Researcher: The target is the excisionase from Pseudomonadota, with this sequence: MERPVSLRYVTIEKFSDETGYTERAIETKIHRGVWLENKQWRKAPDGRILIDTQGYEQWVEGQRGPSSRARTASA

The starting nanobody, numbered sequentially along its chain, is: QVQLQESGGGLVQPGGSLRLSCTASESLSSLDVVGWYRQISGKERELVARIETADGDTDYSDSVKGRFTITRDNTKNTVYLQMNSLKRGDTAVYYCNAFYKRGGSLYSIWGQGTQVTVSS

Co-folded model of the target and the binder:
């Protein structure tokens, strides 16, 4: 029940540990544009990619950013 | 730090063609994925095409399949987007993007963008 949203932004390694997706699976979703910058992930000021857990939850529930349907939601 | 430089944008009539170039400051083999995105005015940036550098696998958005082709020249550290049969709806700023790993972390970088305008 307690949401893990005390940290909205997490590293790929932490996200992998918490969700069970492998780091490779996460990277593939990023590379293929299934997860979009500023929706499911964003770049930290030091250049690292961080997963936006709120964007991930929206993706799981079938919510889409304005561009994901236009890019073909079949990704 | 990897840098990307786009070129080849311009004004073209509907039905025309353009070839965009994206030159990386490092070898393409040091990058994982290079791709083209576009931002149509008033809309979010969207994927157009991408190529995986290890095996050359490509992927295209449905809106450009059959009209655009992404290729690479490893000797020039350059990825190309050949855009044929251009339509007014292809008018956008086109951005080159690359993903790469360094020190176990995944990074994403963008070029400055190049304007493509399709107008009669």

Modeller: All structures and binding effects here are computed rather than measured, so they may be mistaken.

Researcher: The first step is S108Y, in the binder's CDR3. What does a tyrosine there do?

Modeller: Ser108 has no contacts to cite, because the starting design cannot be placed reliably on the target. The variant ranks worse. Its placement is just as uncertain, so there is no structural explanation, and the starting design remains the baseline.

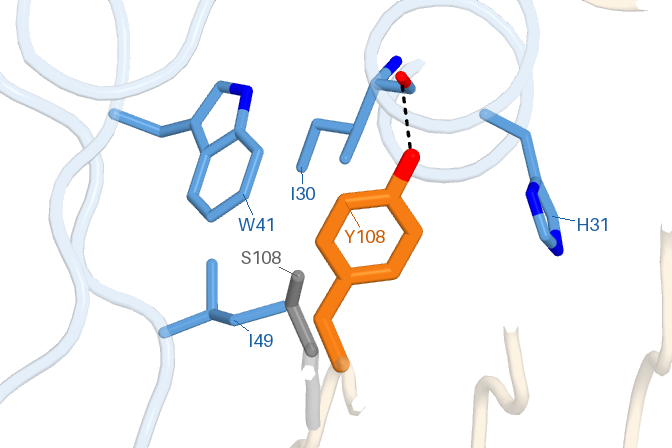
S108Y near the target's Ile30, His31, Trp41 and Ile49, with the old side chain gray, the new one orange and target residues blue. Only one of the repeated predictions is pictured each time, with dashes for its possible hydrogen bonds; some don't hold up in repeat predictions, and the text doesn't count them.

Researcher: What about D32L, in CDR1?

Modeller: The contacts of Asp32 are likewise unknown. This substitution is predicted to boost binding, and it becomes the baseline. The nanobody now settles into a defined position, although Leu32 makes no consistent contact with the target. Removing a charge near the interface may help, but the contacts do not show why.

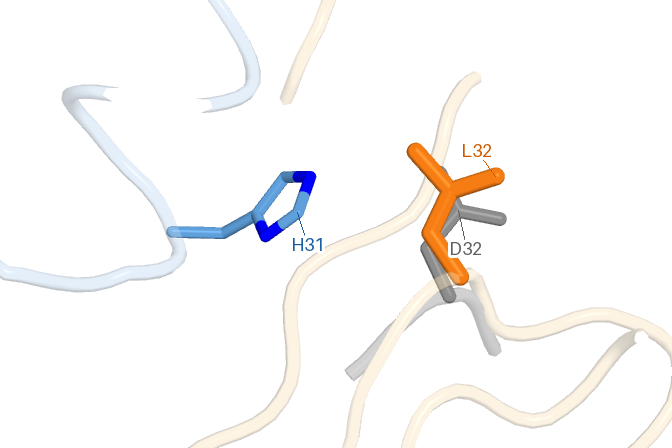
D32L beside the target's His31.

Researcher: Next is S105P, in CDR3. What does the serine touch?

Modeller: Ser105 lies against the target's Arg48 and hydrogen-bonds to it. With proline, predicted binding is about the same, so the baseline stays. Pro105 still rests on Arg48 without the hydrogen bond, while the nanobody shifts and its Asp57 loses a salt bridge to the target's Arg32. The serine's hydroxyl seems dispensable.

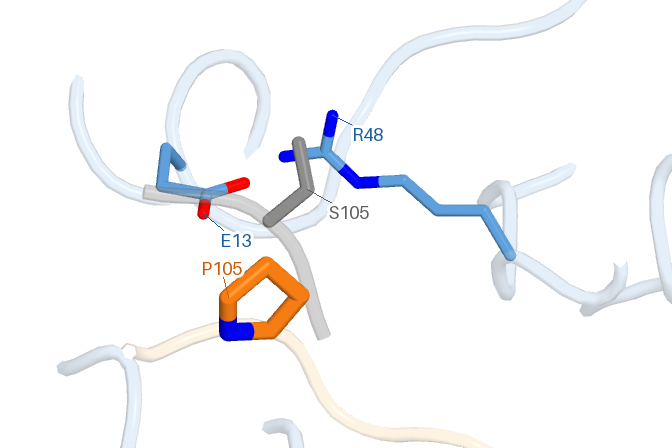
S105P with the target's Glu13 and Arg48.

Researcher: And F99V, also in CDR3?

Modeller: Phe99 nestles among the target's Ile30 and His31, on a helix, and Trp41 and Ile49, on strands. The valine variant is expected to be a much weaker binder and is dropped. It has no dependable docking position, probably because valine is too short to fill this largely hydrophobic patch.

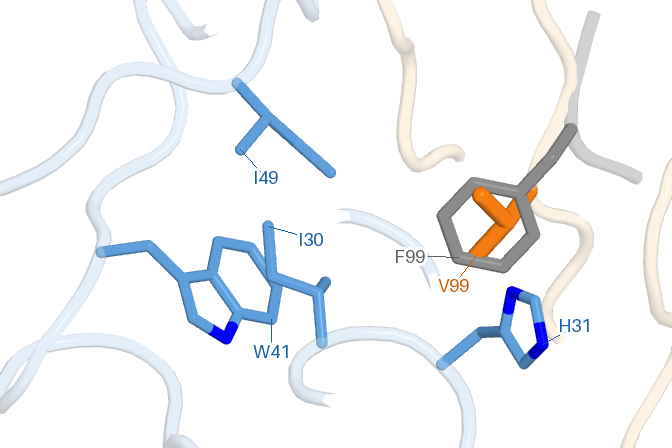
F99V with the target's Ile30, His31, Trp41 and Ile49.

Researcher: How does R50E+Y107F fare?

Modeller: Arg50, in CDR2, touches the target's His31 and Arg32 and hydrogen-bonds to the His31 backbone, despite sharing Arg32's positive charge. Tyr107, in CDR3, covers the target's Gly47 and Arg48. The predicted effect is negative, and the pair is set aside. The binding mode becomes uncertain. Glutamate might seem a natural partner for Arg32, but any benefit is outweighed, whether by losing the arginine's contacts or the tyrosine's hydroxyl.

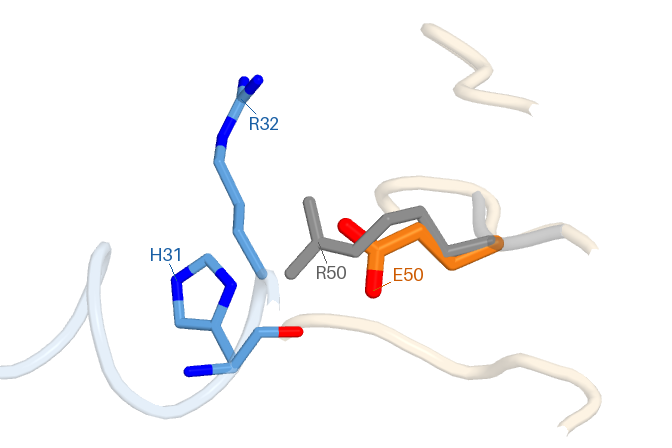
R50E, laid onto the baseline's pose, with the target's His31 and Arg32.

Researcher: What happens with F99V+S105K?

Modeller: This replaces both the ring in the hydrophobic patch and the serine bonded to the target's Arg48. It ranks worse than the baseline and is not kept. No clear arrangement emerges. Lysine could repel Arg48, but F99V alone is already damaging enough to account for the result.

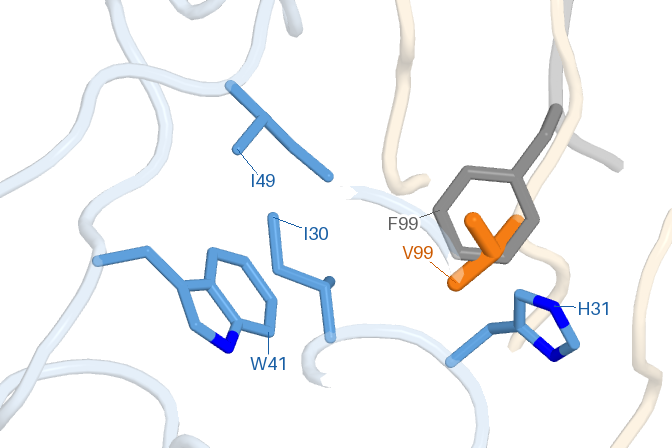
F99V, from F99V+S105K, with the target's Ile30, His31, Trp41 and Ile49.

Researcher: Now that the baseline has a defined position, what about S108F?

Modeller: Ser108 sits against the target's Trp41, and its backbone hydrogen-bonds to the target's Lys43. Predicted binding is weaker with phenylalanine, so serine stays. The variant cannot be positioned with confidence. Since tyrosine also fares poorly here, there may be too little room for a ring beside Trp41.

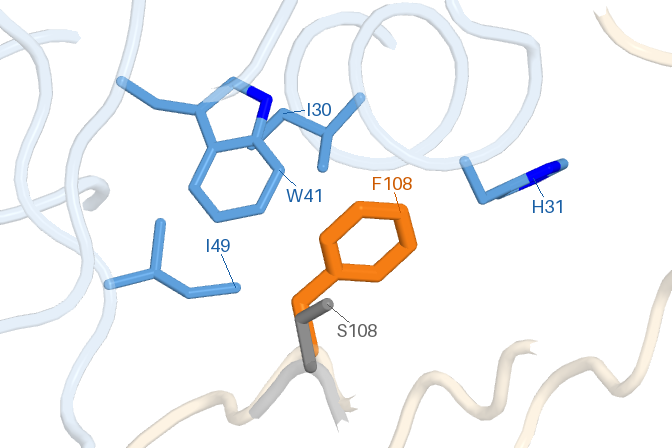
S108F with the target's Ile30, His31, Trp41 and Ile49.

Researcher: F99L puts leucine where the ring meets the target's Ile30, His31, Trp41 and Ile49. What is the result?

Modeller: It is predicted to diminish binding sharply, and Phe99 is retained. The complex again loses its defined geometry. Leucine is hydrophobic and longer than valine, which suggests that the patch also needs the breadth of a flat ring.

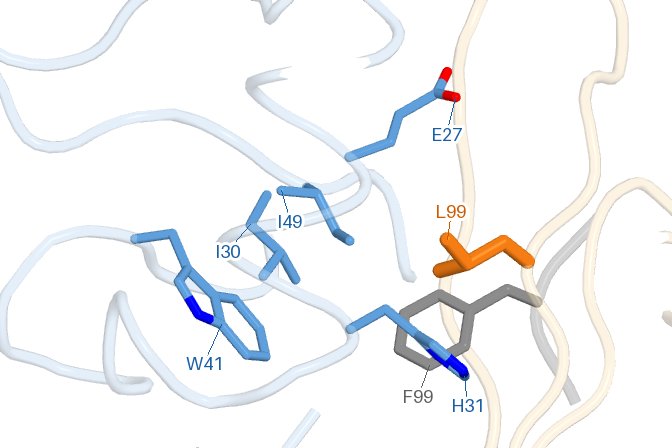
F99L with the target's Glu27, Ile30, His31, Trp41 and Ile49.

Researcher: And F99I, replacing that same ring with isoleucine?

Modeller: It ranks worse, though by less than valine or leucine alone, and the baseline holds. There is no trustworthy placement to inspect. A branched aliphatic chain presumably cannot reproduce the way an aromatic ring fits against the target's His31 and Trp41.

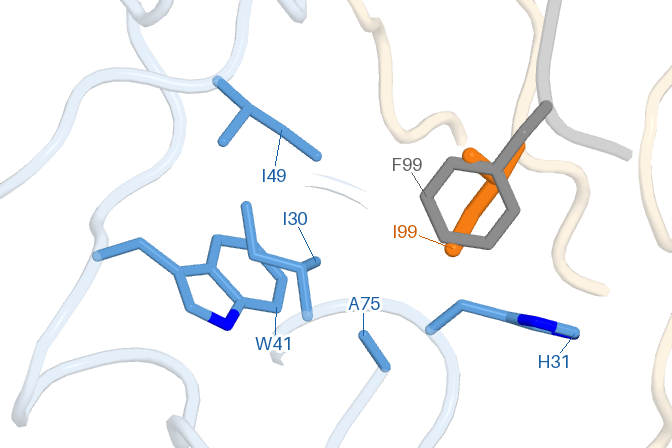
F99I with the target's Ile30, His31, Trp41, Ile49 and Ala75.

Researcher: S105A+L106M changes two neighbours in CDR3. Where do they sit?

Modeller: Ser105 is hydrogen-bonded to the target's Arg48. Leu106 contacts the target's Ile12, Glu27, Ile30 and Ile49, and pairs backbone to backbone with Ile49. The variant is expected to be a much stronger binder and becomes the baseline. Ala105 still touches Arg48, without the hydrogen bond. Met106 keeps the leucine's contacts and also reaches the target's His31. Its longer, flexible chain may fill the site better, but the credit belongs to the pair.

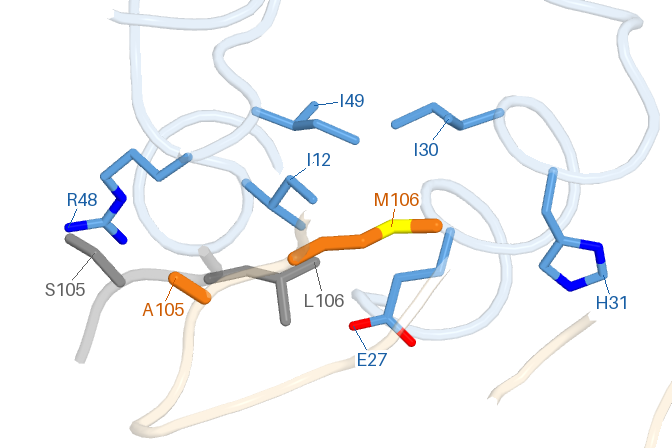
S105A+L106M with the target's Ile12, Glu27, Ile30, His31, Arg48 and Ile49.

Researcher: What about R50M+Y107E?

Modeller: In this baseline, Arg50 leans on the target's like-charged Arg32, and Tyr107 still covers the target's Gly47 and Arg48. The predicted effect is strongly negative, so neither is kept. The docking becomes unreliable. Methionine removes a possible repulsion and glutamate could attract Arg48, so the result suggests that the original side chains offer more than charge matching does. Their separate shares are unknown.

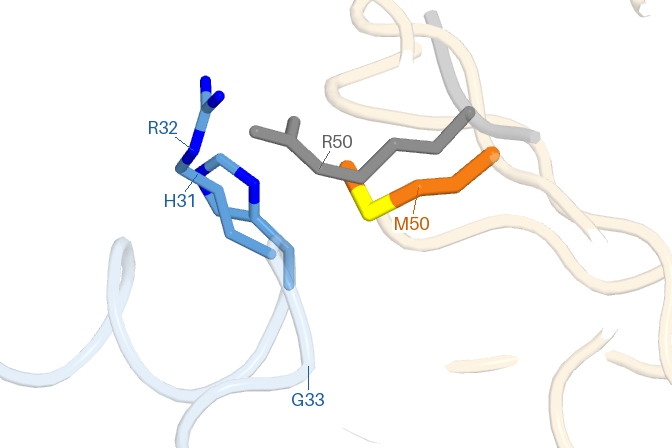
R50M, from R50M+Y107E, with the target's His31, Arg32 and Gly33.

Researcher: Then R50Q changes only the arginine lying against the target's Arg32. How does that go?

Modeller: Predicted binding is weaker, and Arg50 stays. Gln50 hydrogen-bonds to the backbone of the target's His31 but no longer touches Arg32. Arginines can stack despite their charge, especially with acidic residues nearby, and that contact may be worth more than the repulsion costs.

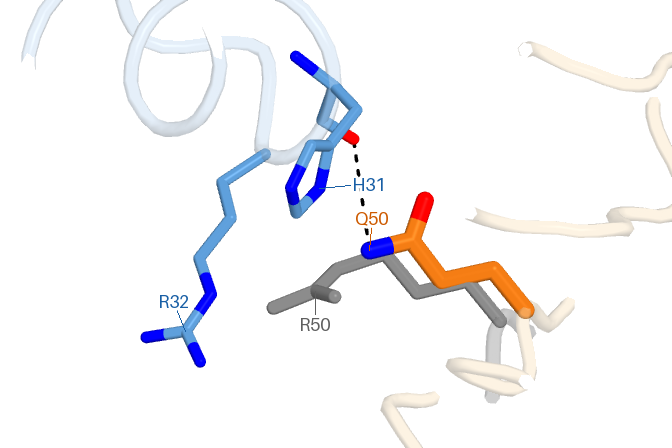
R50Q with the target's His31 and Arg32.

Researcher: What does D57E+M106L do?

Modeller: Asp57, in CDR2, only grazes the target's Arg32, while Met106 spans the target's Ile12, Glu27, Ile30, His31 and Ile49. The pair ranks worse and is discarded. Glu57 finds no lasting partner, and Leu106 keeps the backbone bond to Ile49 but loses His31. That fits the idea that methionine's reach matters, although D57E could also contribute.

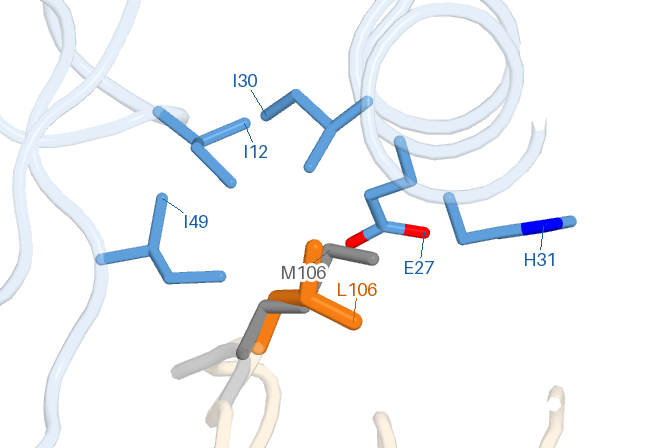
M106L, from D57E+M106L, with the target's Ile12, Glu27, Ile30, His31 and Ile49.

Researcher: V33E+G104D introduces two acidic residues. What do they replace?

Modeller: Val33, in CDR1, presses on the target's His31, and Gly104, in CDR3, just brushes the target's Arg48. Together the substitutions are predicted to diminish binding greatly, so the baseline is unchanged. No convincing complex forms. Glutamate may be too large and charged for the spot by His31, or the loop may need glycine's flexibility; this step cannot separate the two.

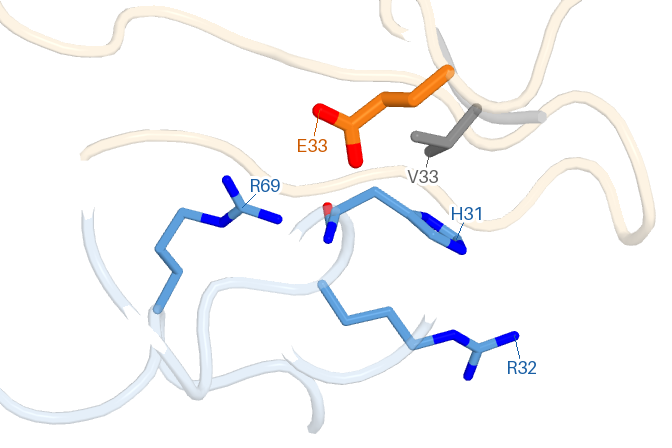
V33E, from V33E+G104D, with the target's His31, Arg32 and Arg69.

Researcher: F99W offers a larger ring to the target's Ile30, His31, Trp41 and Ile49, where the phenylalanine sits. What follows?

Modeller: The variant is expected to be a far weaker binder, and phenylalanine stays. Trp99 touches the same residues, but the nanobody moves. Its Ser108 comes away from Trp41, while its Lys101 gains a salt bridge to the target's Glu23. The bulkier ring seems to fit only by displacing the rest of the interface.

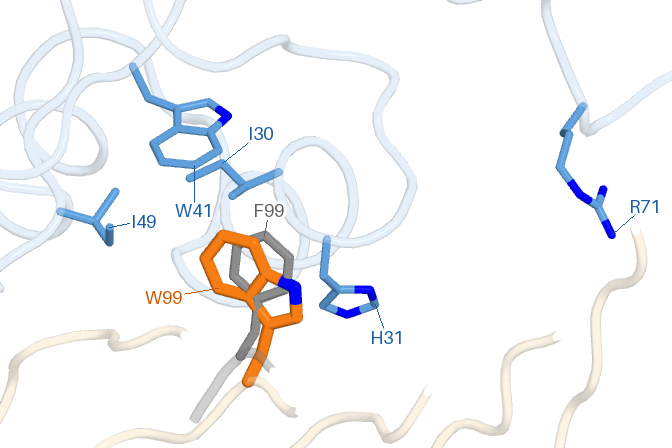
F99W with the target's Ile30, His31, Trp41, Ile49 and Arg71.

Researcher: And V33A, which trims the valine resting on the target's His31?

Modeller: The predicted effect is positive, making this the new baseline. Ala33 still touches His31, and the CDR2 contacts rearrange. Arg50 hydrogen-bonds to the His31 backbone, Glu52 hydrogen-bonds to His31, and Asp55 forms a salt bridge with the target's Arg32 as Glu52 gives one up. The smaller side chain may let CDR2 settle more favorably against the helix.

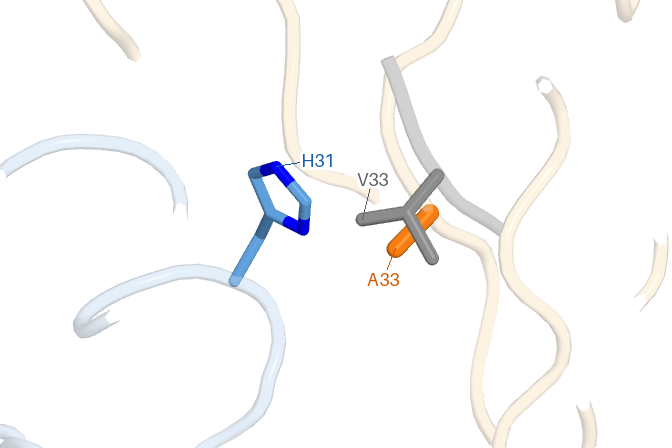
V33A with the target's His31.

Researcher: What about F99R, putting arginine in place of the ring among the target's Ile30, His31, Trp41 and Ile49?

Modeller: It ranks far worse and is not carried forward. The nanobody no longer has a well-defined position, plausibly because burying a charge among mostly nonpolar side chains is costly.

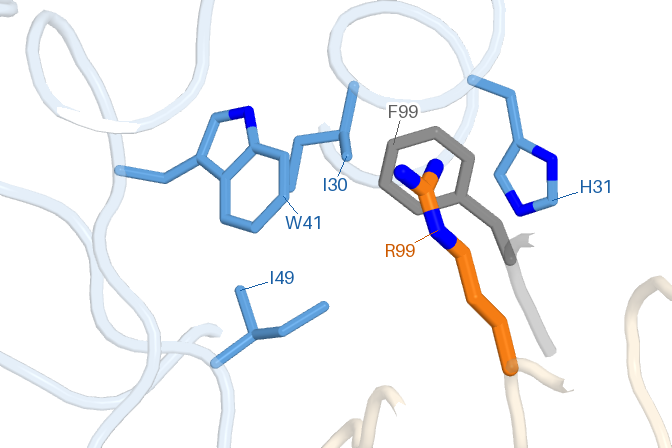
F99R with the target's Ile30, His31, Trp41 and Ile49.

Researcher: Which design comes out best overall?

Modeller: The one carrying D32L+V33A+S105A+L106M. It is expected to be a much stronger binder than the starting design, and its interface is predicted with confidence. Its sequence is: QVQLQESGGGLVQPGGSLRLSCTASESLSSLLAVGWYRQISGKERELVARIETADGDTDYSDSVKGRFTITRDNTKNTVYLQMNSLKRGDTAVYYCNAFYKRGGAMYSIWGQGTQVTVSS

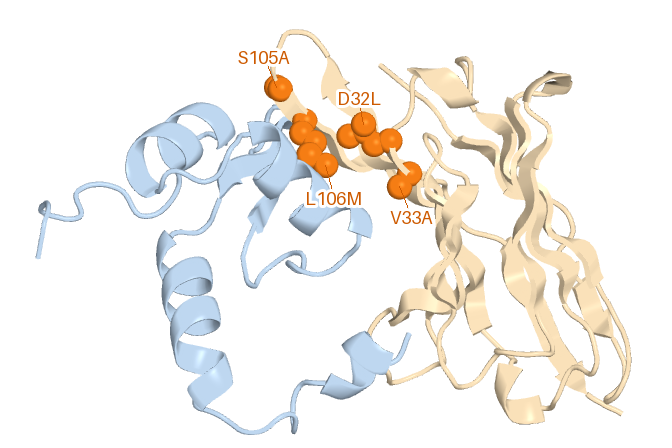
The final complex, with the target pale blue, the binder pale orange and the side chains that differ from the start as orange spheres.

Researcher: So what does this target want from a binder?

Modeller: The predictions favor a close-fitting hydrophobic centre supplied by CDR3. Position 99 does best with phenylalanine against the target's Ile30, His31, Trp41 and Ile49; the aliphatic, larger and charged replacements all rank worse. Beside it they favor Met106, reaching from the target's Ile12 to His31, together with Ala105, though neither is tested alone. Backbone hydrogen bonds from binder residues 106 and 108 to the target's Ile49 and Lys43 hold the loop along the strands. Tyr107 covers the target's Gly47 and Arg48, and the binder's Lys101 forms a salt bridge with the target's Glu27.

Against the target's His31, the predictions favor nonpolar CDR1 residues: leucine at 32, which touches it in the final design, and a small alanine at 33. Around the target's Arg32 they favor a polar CDR2, with Arg50 and Glu52 making hydrogen bonds to the helix and Asp55 and Asp57 making salt bridges.

They argue against replacing Phe99, putting a ring at 108, or removing Arg50 merely because it faces another arginine. Every variant that adds an acidic residue near this basic surface also ranks worse, though always with a second substitution present. Here, fit appears to count for more than simple charge matching.